Student: The target is a mycobacterial ESX-1 secretion-associated protein.

Target sequence: MSADAFLNAMDDLFGAARQHGVSHSDTVRGMTPPPAPANWQSRAAEHLQERTQSLSRTNAAFAAEDDRVRSRVDAVSAAVNQGKTQMTSIKTDYRINRARLASVPNDPEVAARIAQLDRVRMQDGANTVQHTQSNLSAAMR

Starting minibinder: MEFDFFLEYLELIRRREEFRREIRLIREAYVTLAAGKGESPDAPKEFAQRLIKMEDAMYDSDHGIYGHIEQIRKQIKHLREKK

Predicted structure:
Amino acid sequence: MSADAFLNAMDDLFGAARQHGVSHSDTVRGMTPPPAPANWQSRAAEHLQERTQSLSRTNAAFAAEDDRVRSRVDAVSAAVNQGKTQMTSIKTDYRINRARLASVPNDPEVAARIAQLDRVRMQDGANTVQHTQSNLSAAMR
Amino acid sequence: MEFDFFLEYLELIRRREEFRREIRLIREAYVTLAAGKGESPDAPKEFAQRLIKMEDAMYDSDHGIYGHIEQIRKQIKHLREKK
């Protein structure tokens, strides 16, 4: 497998870059029940006020959980995007330097430099995948 | 790791169900108070409309997050395979 084909295969493991997700927590936080009319005074009105306060706590807990889940999703996506960006950098550097070396025909020293470039950049690609796998494991804890 | 995301999604669903339960209790209290005073329970109707909108937003959030979790699970599977 050529170094170019190998680097493309490693890059393909990352898929496409991801977009930031939409959170509904601000919308949920802005939703409050209307108060009881002022002329409602009874034990039932006291219970309504207690339930309204409980709803506010439940609403806040939902919004916090929505934020937490979205934050975890975004952290995982960021780890993948970091690896994708590194792969793009590796592929760009490889192609530029490979083309420069390939412009000098029939030189054993240049052939040796090309072989080393191929080897080093393929290792860089493999290392990027392994580092991203480690970052994903950490982000999912 | 996949369990962590699924458990977080289930927790979000559980909190939505707690919210629905509180909504029902509030509606019952409003209806009881309005009936006891011979008044129309118009406040429960407005409250119900806001709750429907909130429930729709919560449902959309659950669906969006679930879709993202599935995409991430697929991508993690590929990255865990040999290079």
């Amino acid at each position: 497998m050529s170094a170019d084909a190998f680097l493309n295969a490693m890059d393909d493991l990352f898929g496409a870059a991801r977009q930031h997700g939409v959170s509904h927590s601000d919308t949920v936080r802005g939703m409050t029940p209307p108060p009881a009319p002022a002329n409602w005074q009874s034990r039932a009105a006291e219970h309504l006020q207690e339930r309204t306060q409980s709803l506010s706590r439940t609403n806040a807990a939902f919004a916090a959980e929505d934020d937490r889940v979205r934050s975890r999703v975004d952290a995982v996506s960021a780890a993948v995007n970091q690896g994708k960006t590194q792969m793009t950098s590796i592929k760009t550097d490889y192609r530029i330097n490979r083309a420069r070396l390939a412009s000098v025909p029939n030189d054993p020293e240049v052939a040796a430099r090309i072989a080393q470039l191929d080897r080093v950049r393929m290792q860089d690609g493999a290392n990027t995948v392994q580092h991203t796998q480690s970052n994903l494991s950490a982000a999912m804890r | 790791m996949e369990f962590d995301f699924f458990l977080e999604y289930l927790e979000l669903i559980r909190r939505r169900e707690e919210f629905r339960r509180e909504i029902r209790l509030i509606r019952e209290a409003y209806v009881t108070l309005a009936a006891g005073k011979g008044e129309s329970p118009d406040a429960p109707k407005e409250f119900a409309q806001r709750l429907i909108k909130m429930e729709d937003a919560m449902y959309d959030s659950d669906h969006g997050i679930y879709g993202h979790i599935e995409q991430i699970r697929k991508q993690i599977k590929h990255l865990r395979e040999k290079k």

All structures and binding outcomes here are predictions; none are measurements.

What does E8D do?

Tutor: Predicted affinity falls. The binder's Glu8 forms a salt bridge with target Arg68. Aspartate keeps the charge but may lack the reach, and the variant has no reliable pose.

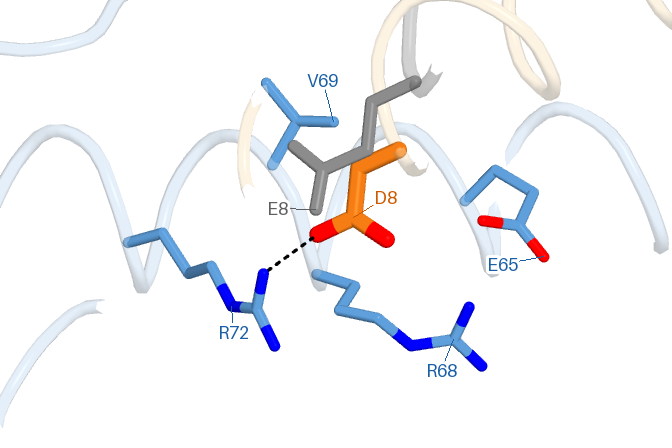
E8D near target Glu65 and Arg68, with the old side chain gray, the new one orange and target residues blue. Here and below, any dashes link polar atoms that lie close in one sampled model; a bond that most other predictions lack is treated as absent in the text.

Student: And H78Y?

Tutor: It is computed to be unfavorable. The binder's His78 only grazes target Leu13, and with tyrosine the placement becomes uncertain. So faint a contact doesn't explain the loss.

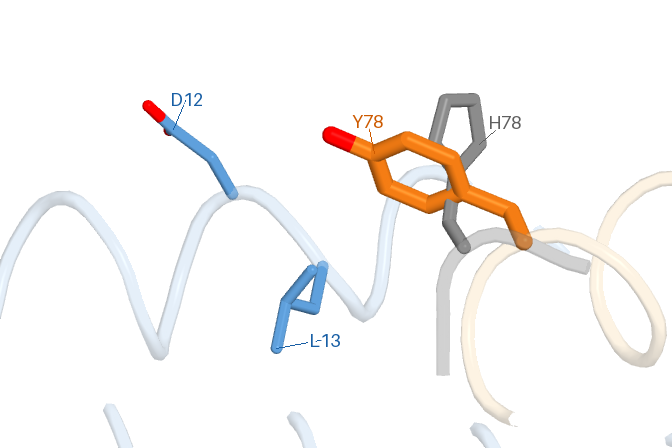
H78Y beside target Asp12 and Leu13.

Student: What about L79V?

Tutor: Binding is less likely, by the model. The binder's Leu79 rests against target Leu13 and Phe14, its backbone hydrogen-bonding to Gln133. Valine may be too short for this hydrophobic patch, though no dependable pose emerges.

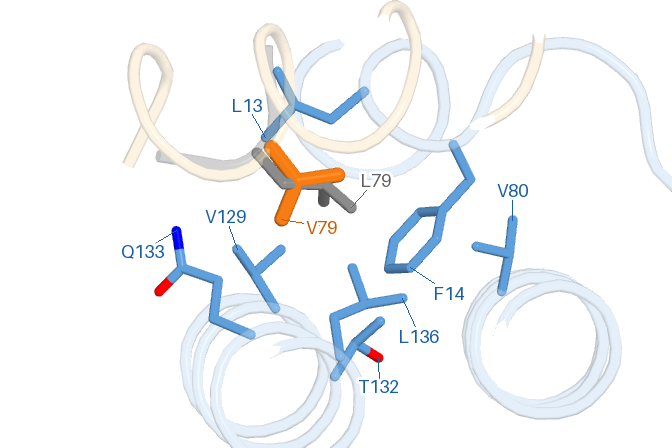
L79V among target Leu13, Phe14 and Gln133.

Student: Suppose E8Y and Y30L come together?

Tutor: Predicted affinity drops. The binder gives up the charge that pairs with target Arg68 and the ring lying against Trp40 and Leu48. The complex is unresolved, and either substitution could be responsible.

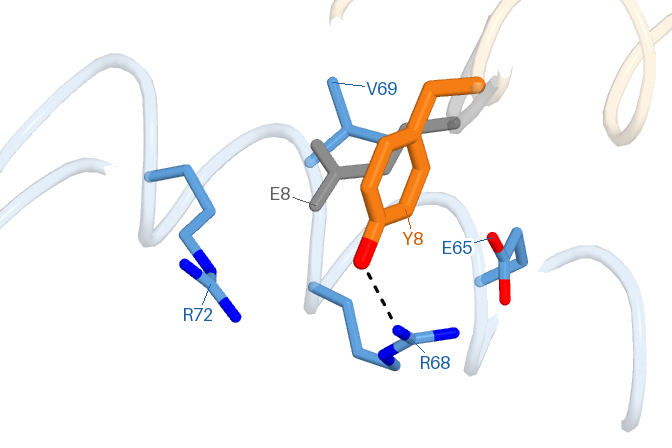
E8Y near target Arg68 and Arg72.

Student: How does F5Y fare?

Tutor: The model finds it unfavorable. The binder's Phe5 nestles among target Arg72, Val73, Val76 and Met140. A hydroxyl may be costly to bury in such greasy surroundings, but there is no trustworthy pose to check.

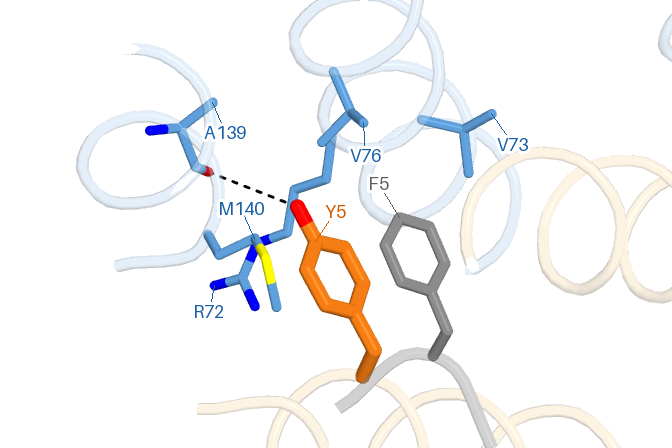
F5Y among target Arg72, Val73, Val76 and Met140.

Student: And Y30V with E39N?

Tutor: This variant is less likely to bind, by the model, and finds no settled position. In the template, Tyr30 contacts target Trp40 and Leu48, while Glu39 hydrogen-bonds to Asn39 and Trp40. Shortening either might loosen the hold around that tryptophan.

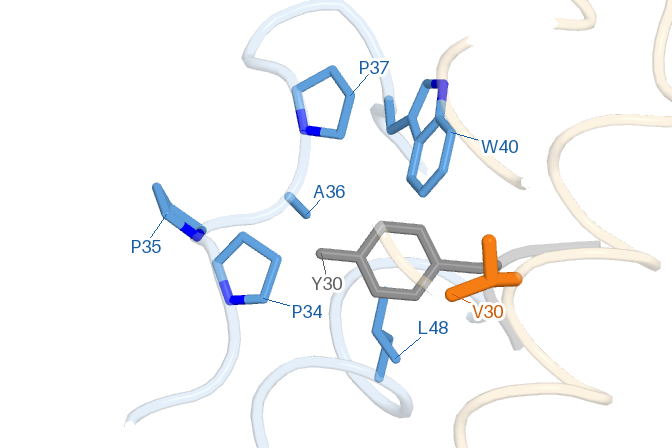
Y30V near target Trp40 and Leu48.

Student: What happens with E22Y and Q75R?

Tutor: Predicted affinity declines. The binder's Glu22 pairs with target Arg51 and hydrogen-bonds to Ser54, while its Gln75 hydrogen-bonds to the backbone of target Phe14. Bulkier, differently charged replacements could disturb either site; the uncertain pose can't say which.

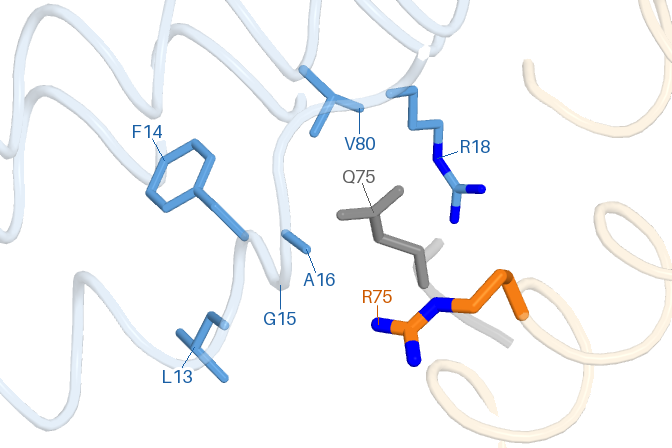
Q75R, laid onto the earlier design's pose, near target Phe14 and Arg18.

Student: What does K37R do?

Tutor: It is computed to be unfavorable. The binder's Lys37 lies along target Trp40 and hydrogen-bonds to the backbone of Asn39. Arginine's broader tip may fit less well, though the model cannot place this variant with assurance.

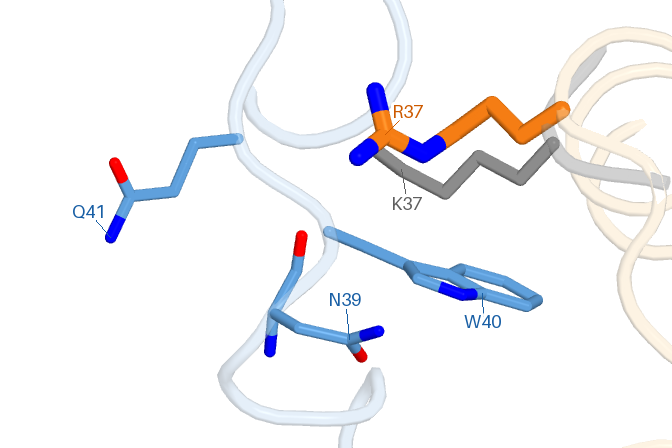
K37R, laid onto the earlier design's pose, beside target Asn39 and Trp40.

Student: And E8K?

Tutor: Predicted affinity falls, again without a credible pose. Lysine would bring a positive charge toward target Arg68. Together with the aspartate result, this suggests that glutamate's length and charge both matter in this template.

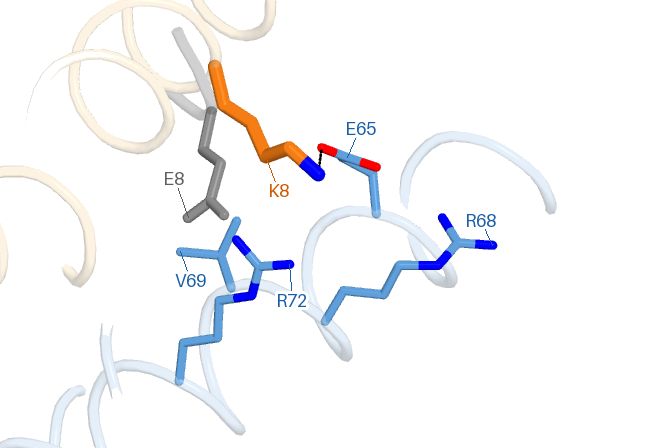
E8K near target Glu65, Arg68 and Arg72.

Student: How about H68E?

Tutor: Predicted affinity rises. The binder's His68 leans on target Val73, whereas Glu68 forms salt bridges with target Arg18 and Arg70, so matching this basic patch probably helps. Elsewhere, binder Arg16 pairs with target Asp66, while binder Glu11 and Arg15 leave target Glu65. This variant becomes the template.

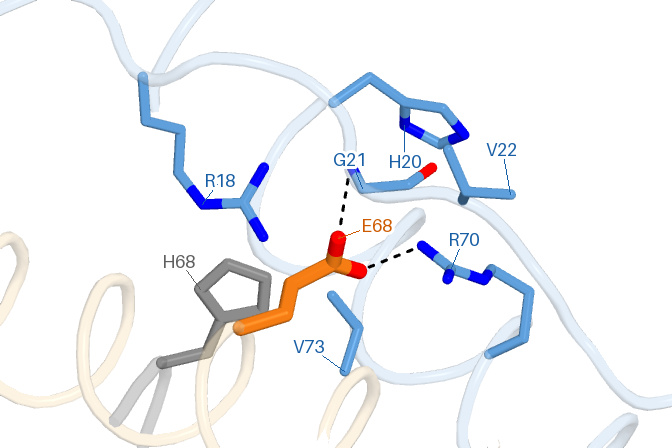
H68E near target Arg18, Arg70 and Val73.

Student: What does S61I do on that template?

Tutor: It makes binding more likely, by the model. The binder's Ser61 touches target His24 and hydrogen-bonds to Asp66. Isoleucine gives up that bond but contacts both His24 and Phe62. Nonpolar packing against these rings apparently outweighs the lost bond, even with binder Arg16 also leaving Asp66. The template now carries H68E and S61I.

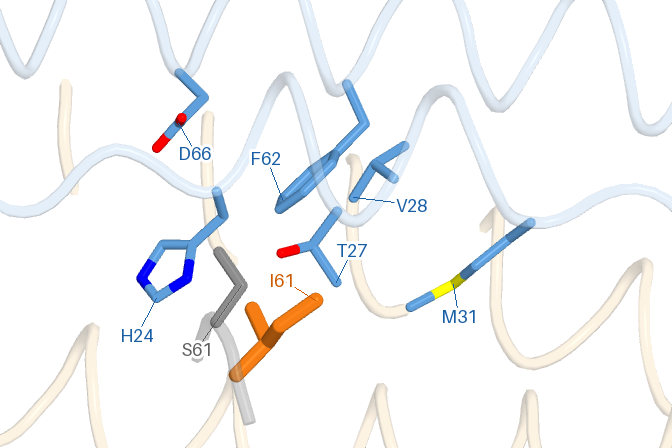
S61I near target His24, Phe62 and Asp66.

Student: And I72L?

Tutor: Predicted affinity falls sharply. The binder's Ile72 only brushes target Val73 and Ser77, and leucine presses against both, plus Val76. However, binder Glu68 ends up near the like charge of target Asp74, and binder Phe5, Ile65 and Leu79 each lose some packing. Leucine's shape may nudge the binder out of its fit.

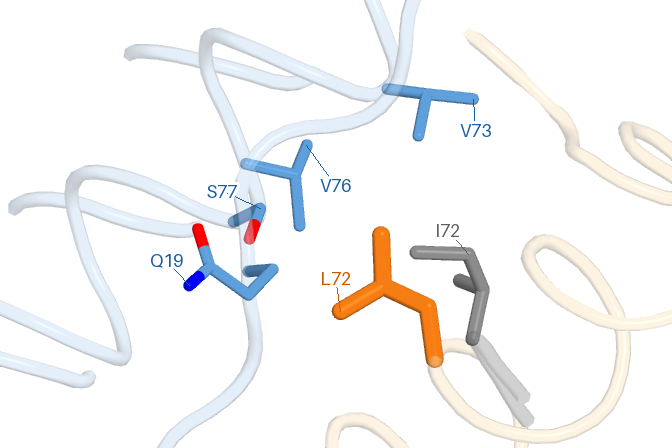
I72L near target Val73, Val76 and Ser77.

Student: What about E2A with L12N?

Tutor: The pair is computed to be strongly unfavorable. The binder's Glu2 hardly reaches target Arg141, and alanine makes no lasting contact. Binder Leu12 spans target Phe62, Glu65, Asp66 and Val69; asparagine keeps only Glu65, adding a hydrogen bond. Lost hydrophobic packing is a plausible cause, though the substitutions aren't tested separately.

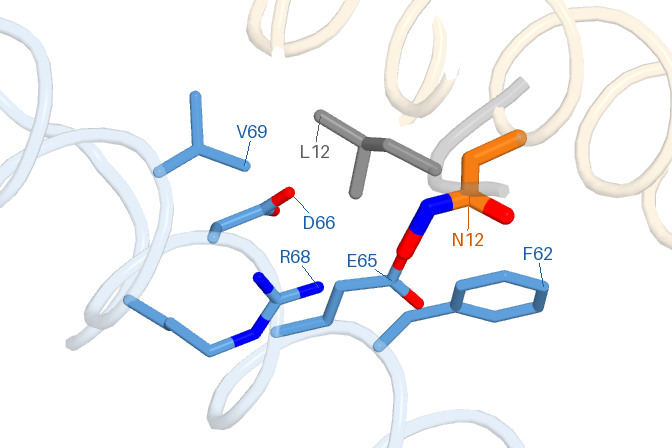
L12N near target Phe62, Glu65 and Val69.

Student: And E22A with R50K?

Tutor: Binding is much less likely, by the model. At binder position 22, alanine loses the salt bridge to target Arg51, the hydrogen bond to Ser54 and the nearby packing. Binder Lys50 still touches target Pro34 but lacks arginine's hydrogen bond to the Thr32 backbone. Both losses could contribute.

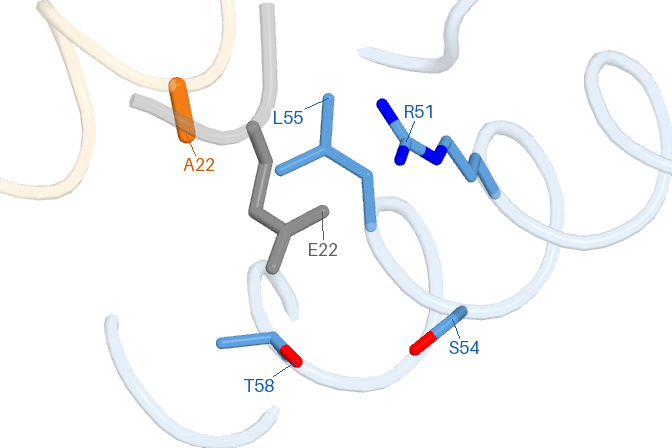
E22A near target Arg51, Ser54 and Leu55.

Student: How does K45E fare?

Tutor: Predicted affinity drops steeply. Neither side chain at binder position 45 keeps in touch with the target, and the only change is that binder Met54 meets target Leu55. The contacts don't account for this result.

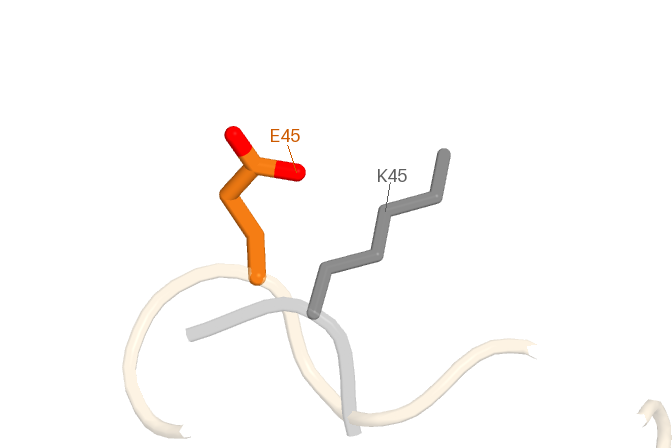
K45E, with the old binder laid onto the new pose and no target residue close enough to draw.

Student: What about R50F?

Tutor: It is computed to be unfavorable. The binder's new phenylalanine packs more widely, against target Met31 through Pro34 and Leu55, but cannot hydrogen-bond to the Thr32 backbone. Binder Leu12 and Phe19 also lose some contact. Lysine lacks that bond too, which hints that arginine's polar tip matters beside this loop.

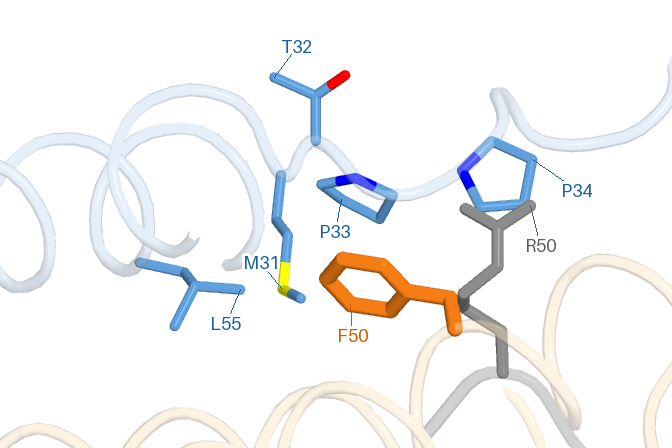
R50F near target Met31, Thr32, Pro33 and Pro34.

Student: And S40H with L79I?

Tutor: Predicted affinity rises, and both are kept. Binder position 40 makes no sustained target contact either way. Ile79 retains target Phe14 and the backbone bond to Gln133, trading Leu13, Val80 and Thr132 for Leu136. Binder Gln71 and Gln75 also gain hydrogen bonds to target Arg18. Isoleucine, larger than valine, may reseat this end of the helix, but neither substitution can be credited alone.

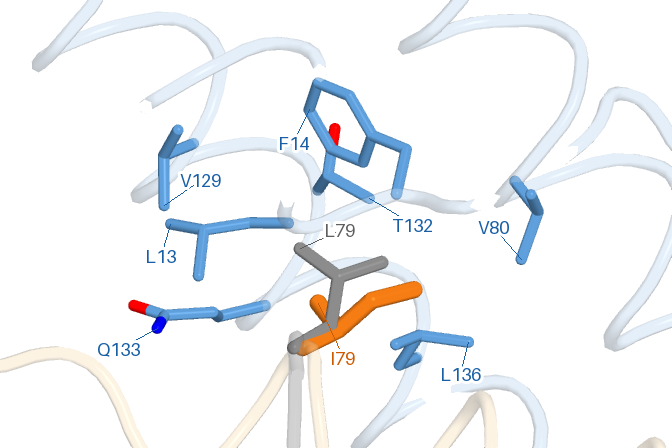
L79I among target Phe14, Gln133 and Leu136.

Student: Which design is best overall?

Tutor: That variant, carrying S40H, S61I, H68E and L79I. Its predicted affinity is far above the starting design's, and its interface is modelled with confidence.

Final sequence: MEFDFFLEYLELIRRREEFRREIRLIREAYVTLAAGKGEHPDAPKEFAQRLIKMEDAMYDIDHGIYGEIEQIRKQIKHIREKK

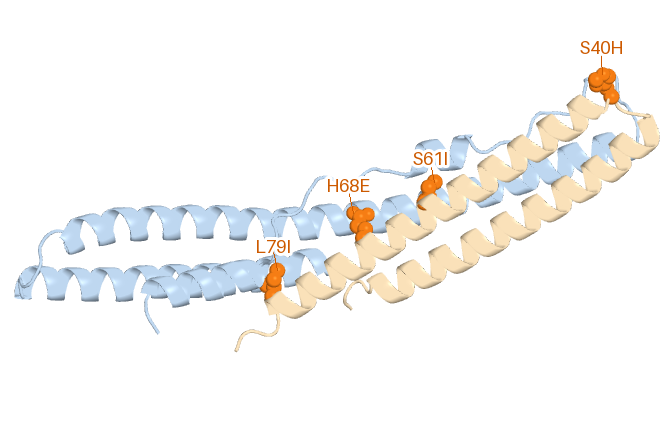
The whole final complex, with the target pale blue, the binder pale orange and side chains that differ from the start as orange spheres.

Student: So what does this target want from a binder?

Tutor: The predictions favor hydrophobic packing along both binder helices. Phe5 sits against target Val73, Val76 and Met140, Leu12 and Ile61 against Phe62, Ile72 against Val73 and Val76, and Ile79 against Phe14 and Leu136.

They also favor acids facing target arginines: binder Glu68 at Arg70 and Glu22 at Arg51. Hydrogen bonds complete the fit, from binder Arg50 to the target's Thr32 backbone and from binder Gln71 and Gln75 to target Arg18. Lys37 stays against target Trp40. Glu8 and Lys45 are best left alone, although Glu8 no longer pairs with target Arg68 in the final pose and Lys45's role is unexplained.

They disfavor polar groups at the greasy sites, a smaller side chain at binder position 79, and trading Arg50's hydrogen bond for bulk. Even conservative substitutions such as F5Y, K37R and I72L lower predicted affinity, so extra contact at one position is no guarantee of a better fit overall.